# Minibinder design against ribonuclease P protein component 4

The target was ribonuclease P protein component 4 from Candidatus Woesearchaeota.

Target sequence: MAKRFARRKERTQDIASERIVTLLSVAEAEKDMQLRDRYVSLALQVKQKYKVRVPTALRERYCKQCRTYLVPGVNCRVRLKQGKRTIACLTCRRFRRVPYSKRPAKVLKARRVR

Starting binder sequence: GPVGLDDVSPEDRADFQVEHNLLKIHEPKDWEAERRRVAASGSEAARASFARKERFAELYERIRRREASEEELREAARLARRLLLEPIP

This is the structural model for those sequences.
């Protein structure tokens, strides 16, 4: 009984996680800022409803406060100082610090079809 | 006349892409067998959701082949939006 419920919850969370990754990938490719923000908002709704985590590599791609996709030079500013990368959302004026890396963070891919 | 994927509006195109990607990740190997399984043991909501997925998959292929009407394109767009927003079972 407990293992069956755990497997169903785990499957639902896996599906939710794949949906989040797919939504953020589509948002990244989209040129229209309103559509980008729509898919970020939907991804965050899925995250909240199913209690799943957004993969770490994708968390810096959006502003959790504003629920908008972050585009350097448009609505956020990225600076490299003292081994840290600082991402400032120009809308809410909050800063986030992430470990400095010369390689960009990889986007987790949706499961590939064939 | 017949429409194709390039005729999908910008607003609908993203929904199409998301739903197509999700569908391919979770596509049953045998649609008929899965339909029978859901019909026998699924809830009303599960049967309705499966029917929407099956119809969207059918319409997506017709649109990809440029064999669909504008009404079929609008139906596919409505299905994609509905599937995107419906609960995960």
């Amino acid at each position: 009984m407990a293992k069956r419920f755990a497997r169903r919850k785990e499957r639902t969370q896996d599906i939710a996680s794949e949906r989040i990754v797919t939504l953020l990938s589509v948002a990244e490719a989209e040129k229209d800022m309103q559509l980008r923000d729509r898919y970020v908002s939907l991804a965050l709704q899925v995250k909240q409803k199913y209690k799943v985590r957004v993969p770490t590599a994708l968390r810096e791609r959006y502003c959790k406060q504003c629920r908008t996709y972050l585009v350097p030079g448009v609505n956020c500013r990225v600076r490299l100082k003292q081994g840290k990368r600082t991402i400032a959302c120009l809308t809410c004026r909050r800063f986030r610090r992430v470990p400095y890396s010369k390689r960009p963070a990889k986007v987790l891919k949706a499961r590939r079809v064939r | 006349g017949p429409v194709g994927l390039d005729d999908v509006s910008p607003e609908d195109r993203a929904d199409f892409q998301v739903e197509h990607n999700l569908l391919k990740i979770h596509e049953p190997k045998d649609w008929e067998a899965e339909r029978r399984r859901v019909a026998a043991s699924g809830s009303e909501a599960a049967r309705a959701s499966f029917a929407r997925k099956e119809r969207f998959a059918e319409l997506y292929e017709r649109i990809r082949r440029r064999e669909a009407s504008e009404e079929e394109l609008r139906e596919a767009a409505r299905l994609a939006r509905r599937l995107l927003l419906e609960p995960i079972p």

All structures and shifts in binding described here were computed from predicted interfaces, and none was measured.

## 1. P10M

The P10M mutant was set against the starting binder, and its predicted binding was weaker. In helix 1 of the binder, P10 had only grazed target L35, whereas methionine rested against target D32 and L35. The added contact did not explain the loss, although a rigid proline may suit the beginning of this helix better than a flexible side chain. The starting binder remained the working design.

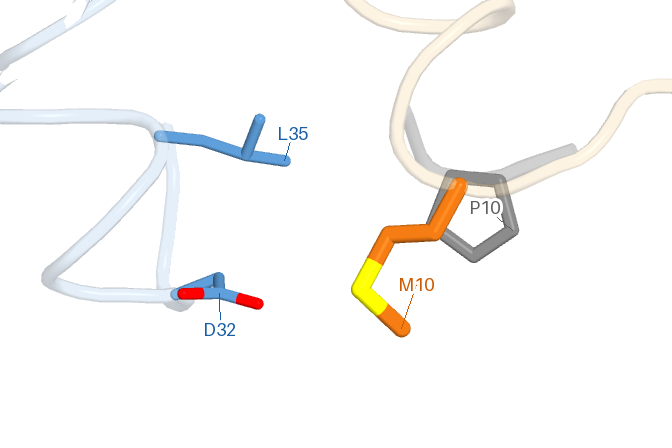
P10M beside target D32 and L35, with the old side chain in gray, the new one in orange and target residues in blue. Dashes in these pictures mark polar contacts in a single prediction; some don't hold up in repeat predictions, and the text doesn't count them.

## 2. Q17R

The Q17R mutant appeared in the model to bind more strongly than the working design. Q17, in binder helix 1, had lain against target V26. Arginine kept that contact and added a salt bridge to target E30, while binder H26 lost its hydrogen bond to target E18. The gain probably came from arginine's long, positively charged side chain reaching an acidic spot on a largely basic target. Q17R was carried forward.

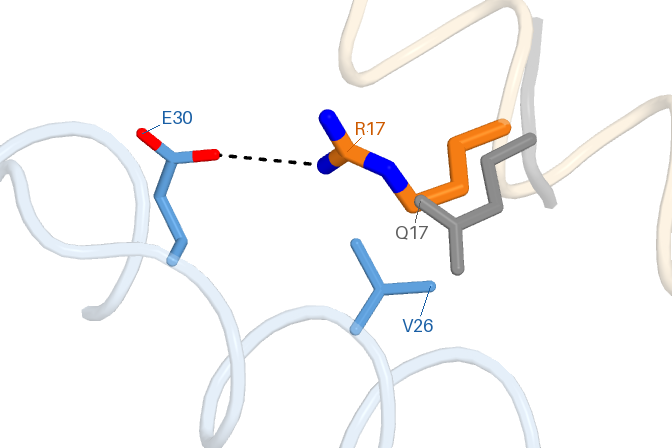
Q17R with target V26 and E30.

## 3. A46E

Compared with the working design, A46E produced equivalent predicted binding. Neither alanine nor glutamate at this position in binder helix 3 made a lasting contact with the target, so the new charge was presumably too remote to matter. The change was not kept.

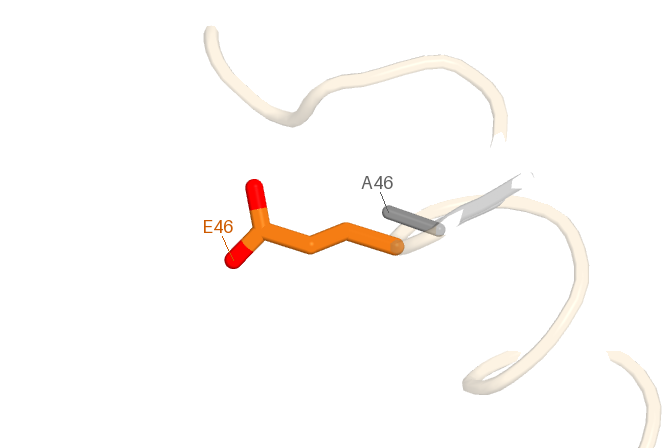
A46E, with no target residue near enough to be drawn.

## 4. R81Y/P87I

With R81Y/P87I, predicted affinity fell far below that of the working design. Binder R81, in helix 4, had sat near the like charge of target R38, and P87, in the binder's C-terminal loop, had brushed target K49 and Y50. Removing a repulsion might have been expected to help, but the mutant could not be placed reliably on the target. Its contacts therefore offered no explanation, and the two effects could not be separated. The pair was discarded.

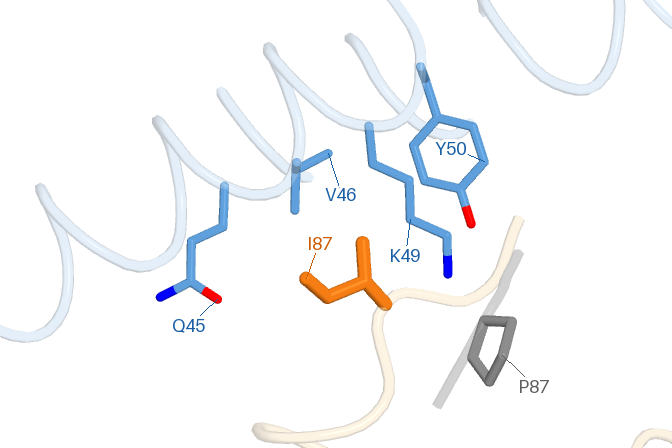
P87I with target Q45, V46, K49 and Y50.

## 5. N21L/P87I

Set against the working design, N21L/P87I showed superior predicted binding. The binder shifted on the target. Where its loop residue P87 had made only glancing contact, isoleucine nestled among target T12, I15, A16 and Y50 and formed a backbone hydrogen bond with Y50. In binder helix 1, N21 had skimmed target T22 and V26, and leucine skimmed only T22.

Elsewhere, binder A14 gained contact with target L35, binder L85 met target L42, and binder L83 formed a backbone hydrogen bond with target R19. Binder R17, V18 and H26 lost their packing against target V26, L23 and E18, respectively.

A branched hydrophobic side chain plausibly suited the largely nonpolar patch around target I15, which binder I88 had occupied at the start. However, P87I had also been part of mutant 4 and was not tested alone, so the credit belonged to the pair. Both changes joined the working design.

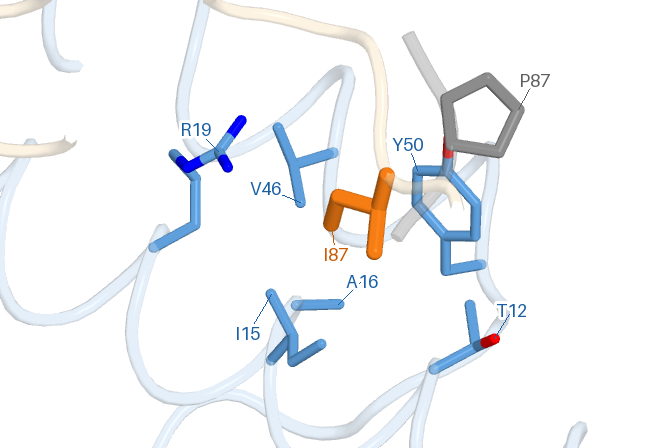
P87I with target T12, I15, A16, R19, V46 and Y50, the old binder laid onto the new pose.

## 6. E86W

The E86W mutant was predicted to bind more strongly than the working design. In the binder's C-terminal loop, E86 had made only faint contact with target R19 and Y50. Tryptophan lay against target K49, and its broad ring may have helped by covering the hydrocarbon part of the lysine. Binder A14 gained packing against target R38, and binder V18 regained target L23. Meanwhile, binder E11 lost its contact with target L35 and its salt bridge to target R38, and binder A14 lost a backbone hydrogen bond with target Y39. E86W was kept.

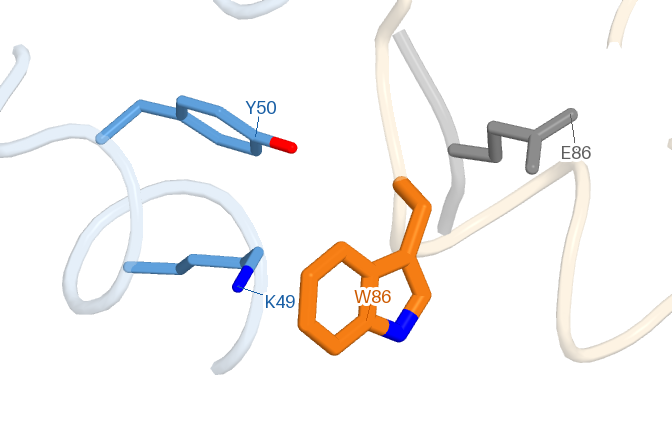
E86W with target K49 and Y50.

## 7. E11D/W86E

Relative to the working design, E11D/W86E produced much looser modelled binding. Position 11, in binder helix 1, only grazed target R38 with either acidic side chain. Returning loop position 86 to glutamate gave up the packing against target K49, although backbone hydrogen bonds appeared between binder E86 and target R19 and between binder L85 and target K49. The result fitted a useful role for the tryptophan ring, but the shorter aspartate may also have contributed to the loss. Neither change was kept.

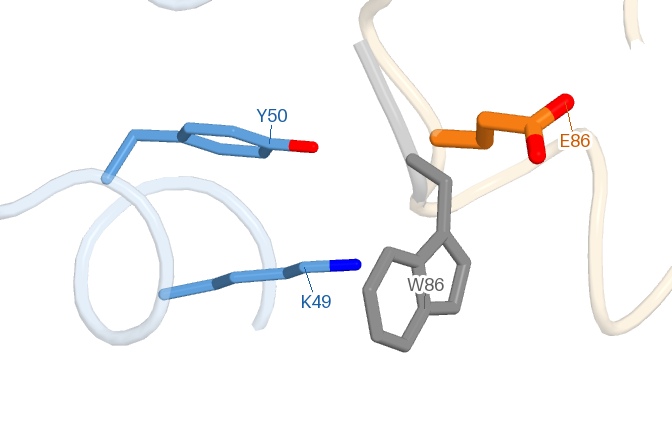
W86E with target K49 and Y50.

## 8. D15N/I87V

For D15N/I87V, predicted affinity was greatly diminished versus the working design. D15, in binder helix 1, had formed a salt bridge with target R38, whereas neutral asparagine merely brushed target R38 and L42. In the binder loop, the smaller V87 retained most of isoleucine's contacts, including the backbone hydrogen bond with target Y50, but no longer reached target R19. Binder E11 regained its salt bridge to target R38, and binder A14 lost target L35. The missing charge, the reduced bulk or both could have been responsible. The working design stayed as it was.

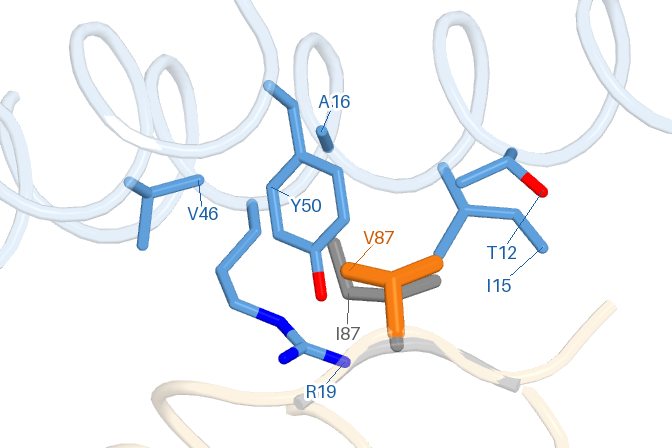
I87V with target T12, I15, A16, R19, V46 and Y50.

## 9. A14E/L84K

The A14E/L84K mutant was compared with the working design, and its computed binding was far inferior. In binder helix 1, A14 had fitted against target L35, R38 and Y39, while L84, in helix 4, had made a backbone hydrogen bond with target R19. No dependable arrangement of the mutant complex emerged. Glutamate may have been too large for the alanine's site, and lysine may have been repelled by the basic target, but neither idea was tested separately. Both changes were dropped.

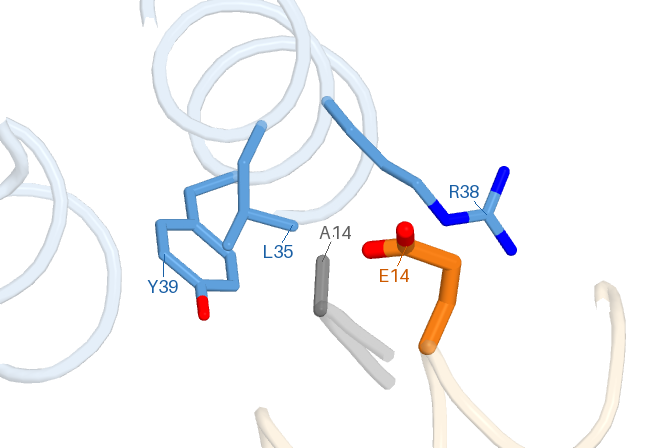
A14E with target L35, R38 and Y39.

## 10. P10L/L85N

In the model, P10L/L85N seemed to bind much less strongly than the working design. Binder P10, in helix 1, had by now come to rest on target Q34, and binder L85, in helix 4, had a backbone hydrogen bond with target Y50. The mutant's position was too uncertain for its contacts to be read. Replacing the proline had already been unfavorable in mutant 1, and asparagine may have unsettled the end of helix 4, but the share of each was unknown. The pair was set aside.

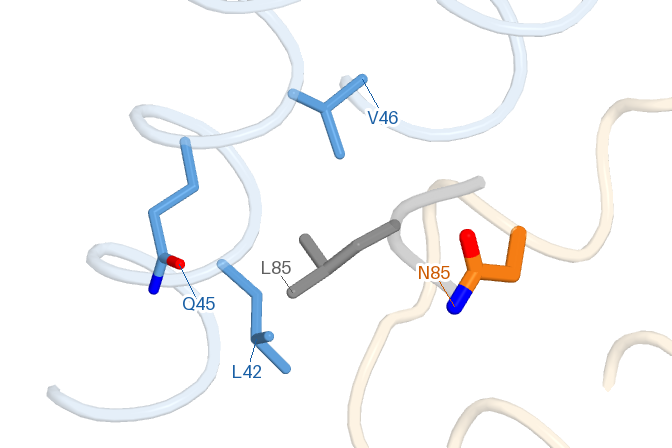
L85N with target L42, Q45 and V46, the mutant laid onto the earlier design's pose.

## 11. H26E

H26E, when compared with the working design, produced far looser predicted binding. The histidine, in binder helix 1, had lightly touched target E18. Glutamate formed a salt bridge with target R19, and binder L84 gained contact with target L42, but the bridge between binder R17 and target E30 disappeared. That loss, or placing a negative charge near target E18, may have outweighed the new pairing. H26 was retained.

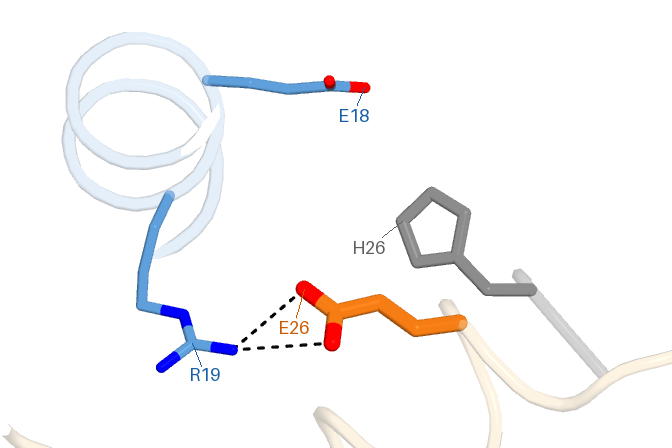
H26E with target E18 and R19.

## 12. R17V

With R17V, expected affinity dropped below that of the working design. Valine at this position in binder helix 1 could not replace the salt bridge to target E30 and made only slight contact with target Y39. Binder A14 also lost target L35. Arginine had now outperformed both glutamine and valine, which supported the value of a long, positive side chain here, and it stayed in place.

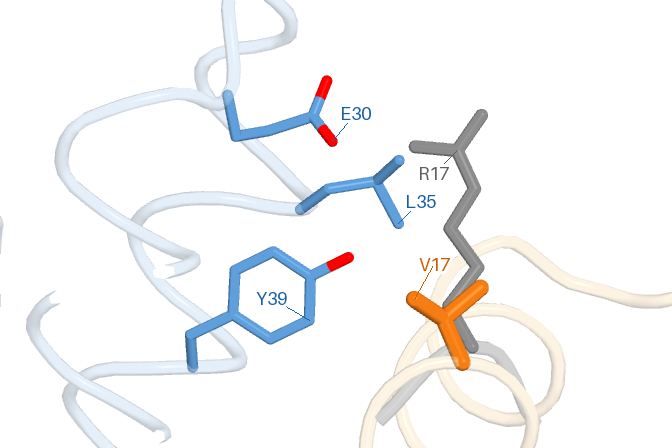
R17V with target E30, L35 and Y39.

## 13. E44P

The E44P mutant was set against the working design, and its predicted binding was essentially indistinguishable. Position 44, in binder helix 3, had no persistent target contact before or after, although binder L85 picked up contact with target Q45. As with A46E, distance from the interface probably explained the tolerance. The change was not adopted.

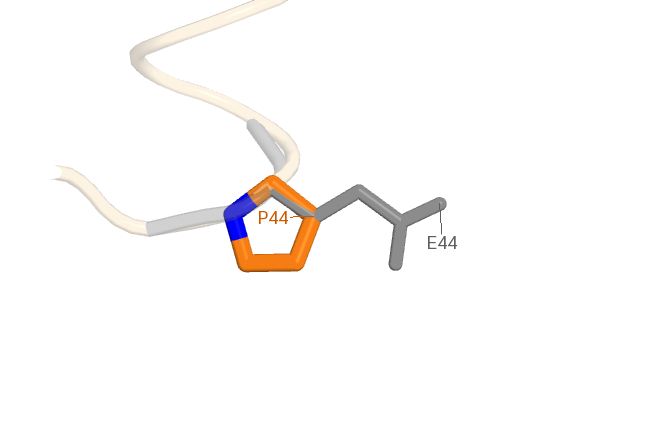
E44P, with no target residue close enough to show.

## 14. L85M

The L85M mutant was modelled as binding less strongly than the working design. At the end of binder helix 4, methionine preserved leucine's backbone hydrogen bond with target Y50 and added packing against target Q45 and V46. Binder A14, however, lost target L35. The local gain may have come at the expense of how helix 1 was seated. L85 was retained.

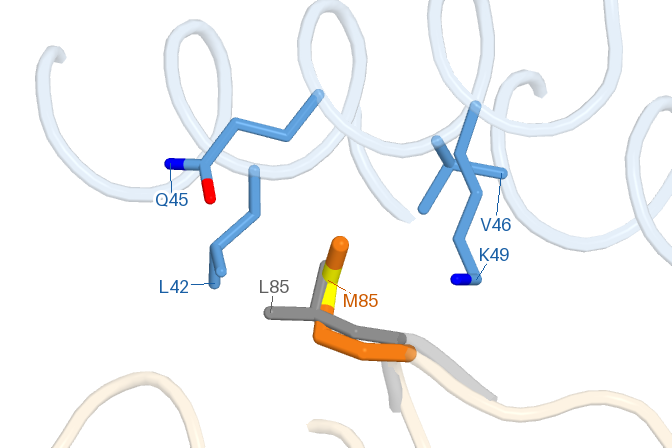
L85M with target L42, Q45, V46 and K49.

## 15. L84M

Compared with the working design, L84M gave much looser computed binding. This residue in binder helix 4 kept its backbone hydrogen bond with target R19, and the new side chain lay against target R19 and L23. Binder A14 again lost target L35. Flexible methionine may have supported the helix less well than leucine, but the contacts did not account for so large a drop. The change was rejected.

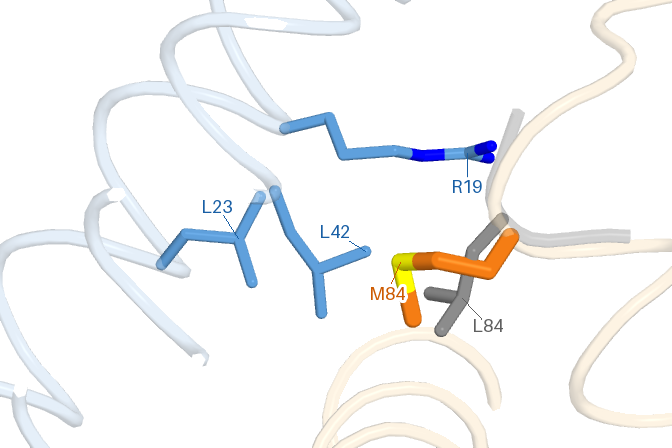
L84M with target R19, L23 and L42.

## 16. I88V

With I88V, predicted affinity stayed at about the level of the working design. Binder loop residue I88 had been well embedded in the starting interface, but it no longer made a stable target contact, and neither did valine. Binder L85 gained packing against target L42 and Q45 with no evident benefit. Position 88 probably mattered little once binder I87 had taken over its site. The change was not kept.

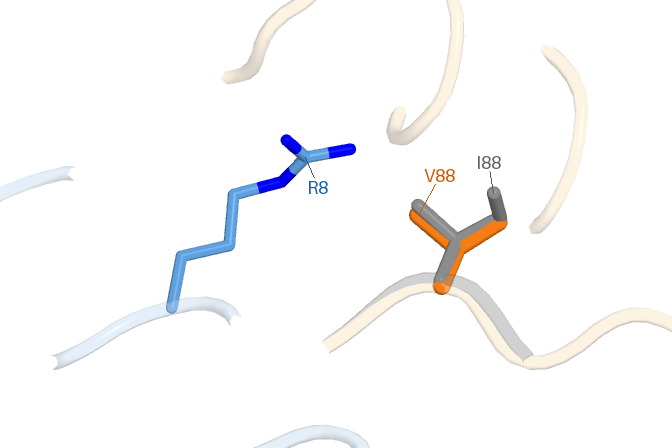
I88V with target R8.

## The final design and what the target favors

The best design was mutant 6, which carried Q17R/N21L/E86W/P87I relative to the start. It was predicted to bind far better than the starting binder, and its interface was modelled with confidence.

Final binder sequence: GPVGLDDVSPEDRADFRVEHLLLKIHEPKDWEAERRRVAASGSEAARASFARKERFAELYERIRRREASEEELREAARLARRLLLWIIP

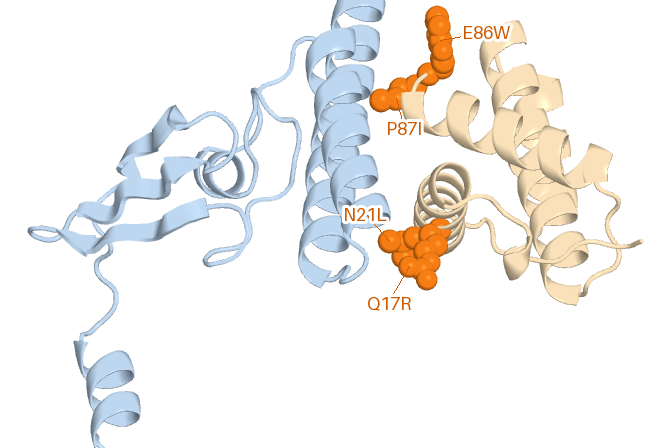
The whole final complex, with the target in pale blue, the binder in pale orange and side chains that differ from the start as orange spheres.

Along binder helix 1, the predictions favored specific charge pairs around a nonpolar center: a long, positive residue at 17 for target E30, and probably an acidic one at 15 for target R38. The small binder A14 fitted against target L35, R38 and Y39, binder V18 met target L23 and Y39, and binder L22 met target R19 and T22. Proline was preferred at binder position 10, beside target Q34.

At the binder's C-terminal end, the predictions favored backbone hydrogen bonds together with hydrophobic packing. Binder L83 and L84 bonded to target R19, and binder L85 and I87 to target Y50. The favored loop placed a large aromatic residue at 86 against target K49 and a branched hydrophobic one at 87 among target T12, I15, A16, R19 and Y50, with binder P89 resting on target R8 and R11.

The predictions argued against methionine at binder positions 10, 84 and 85 and glutamate at 26, even though each added local contacts, and against giving up R17. Neutralizing binder D15, adding charge at 14 or 84, and placing tyrosine at 81 or asparagine at 85 also looked risky, though only on the evidence of paired changes. The substitutions tried at 44, 46 and 88, which lacked stable target contacts, offered no predicted gain.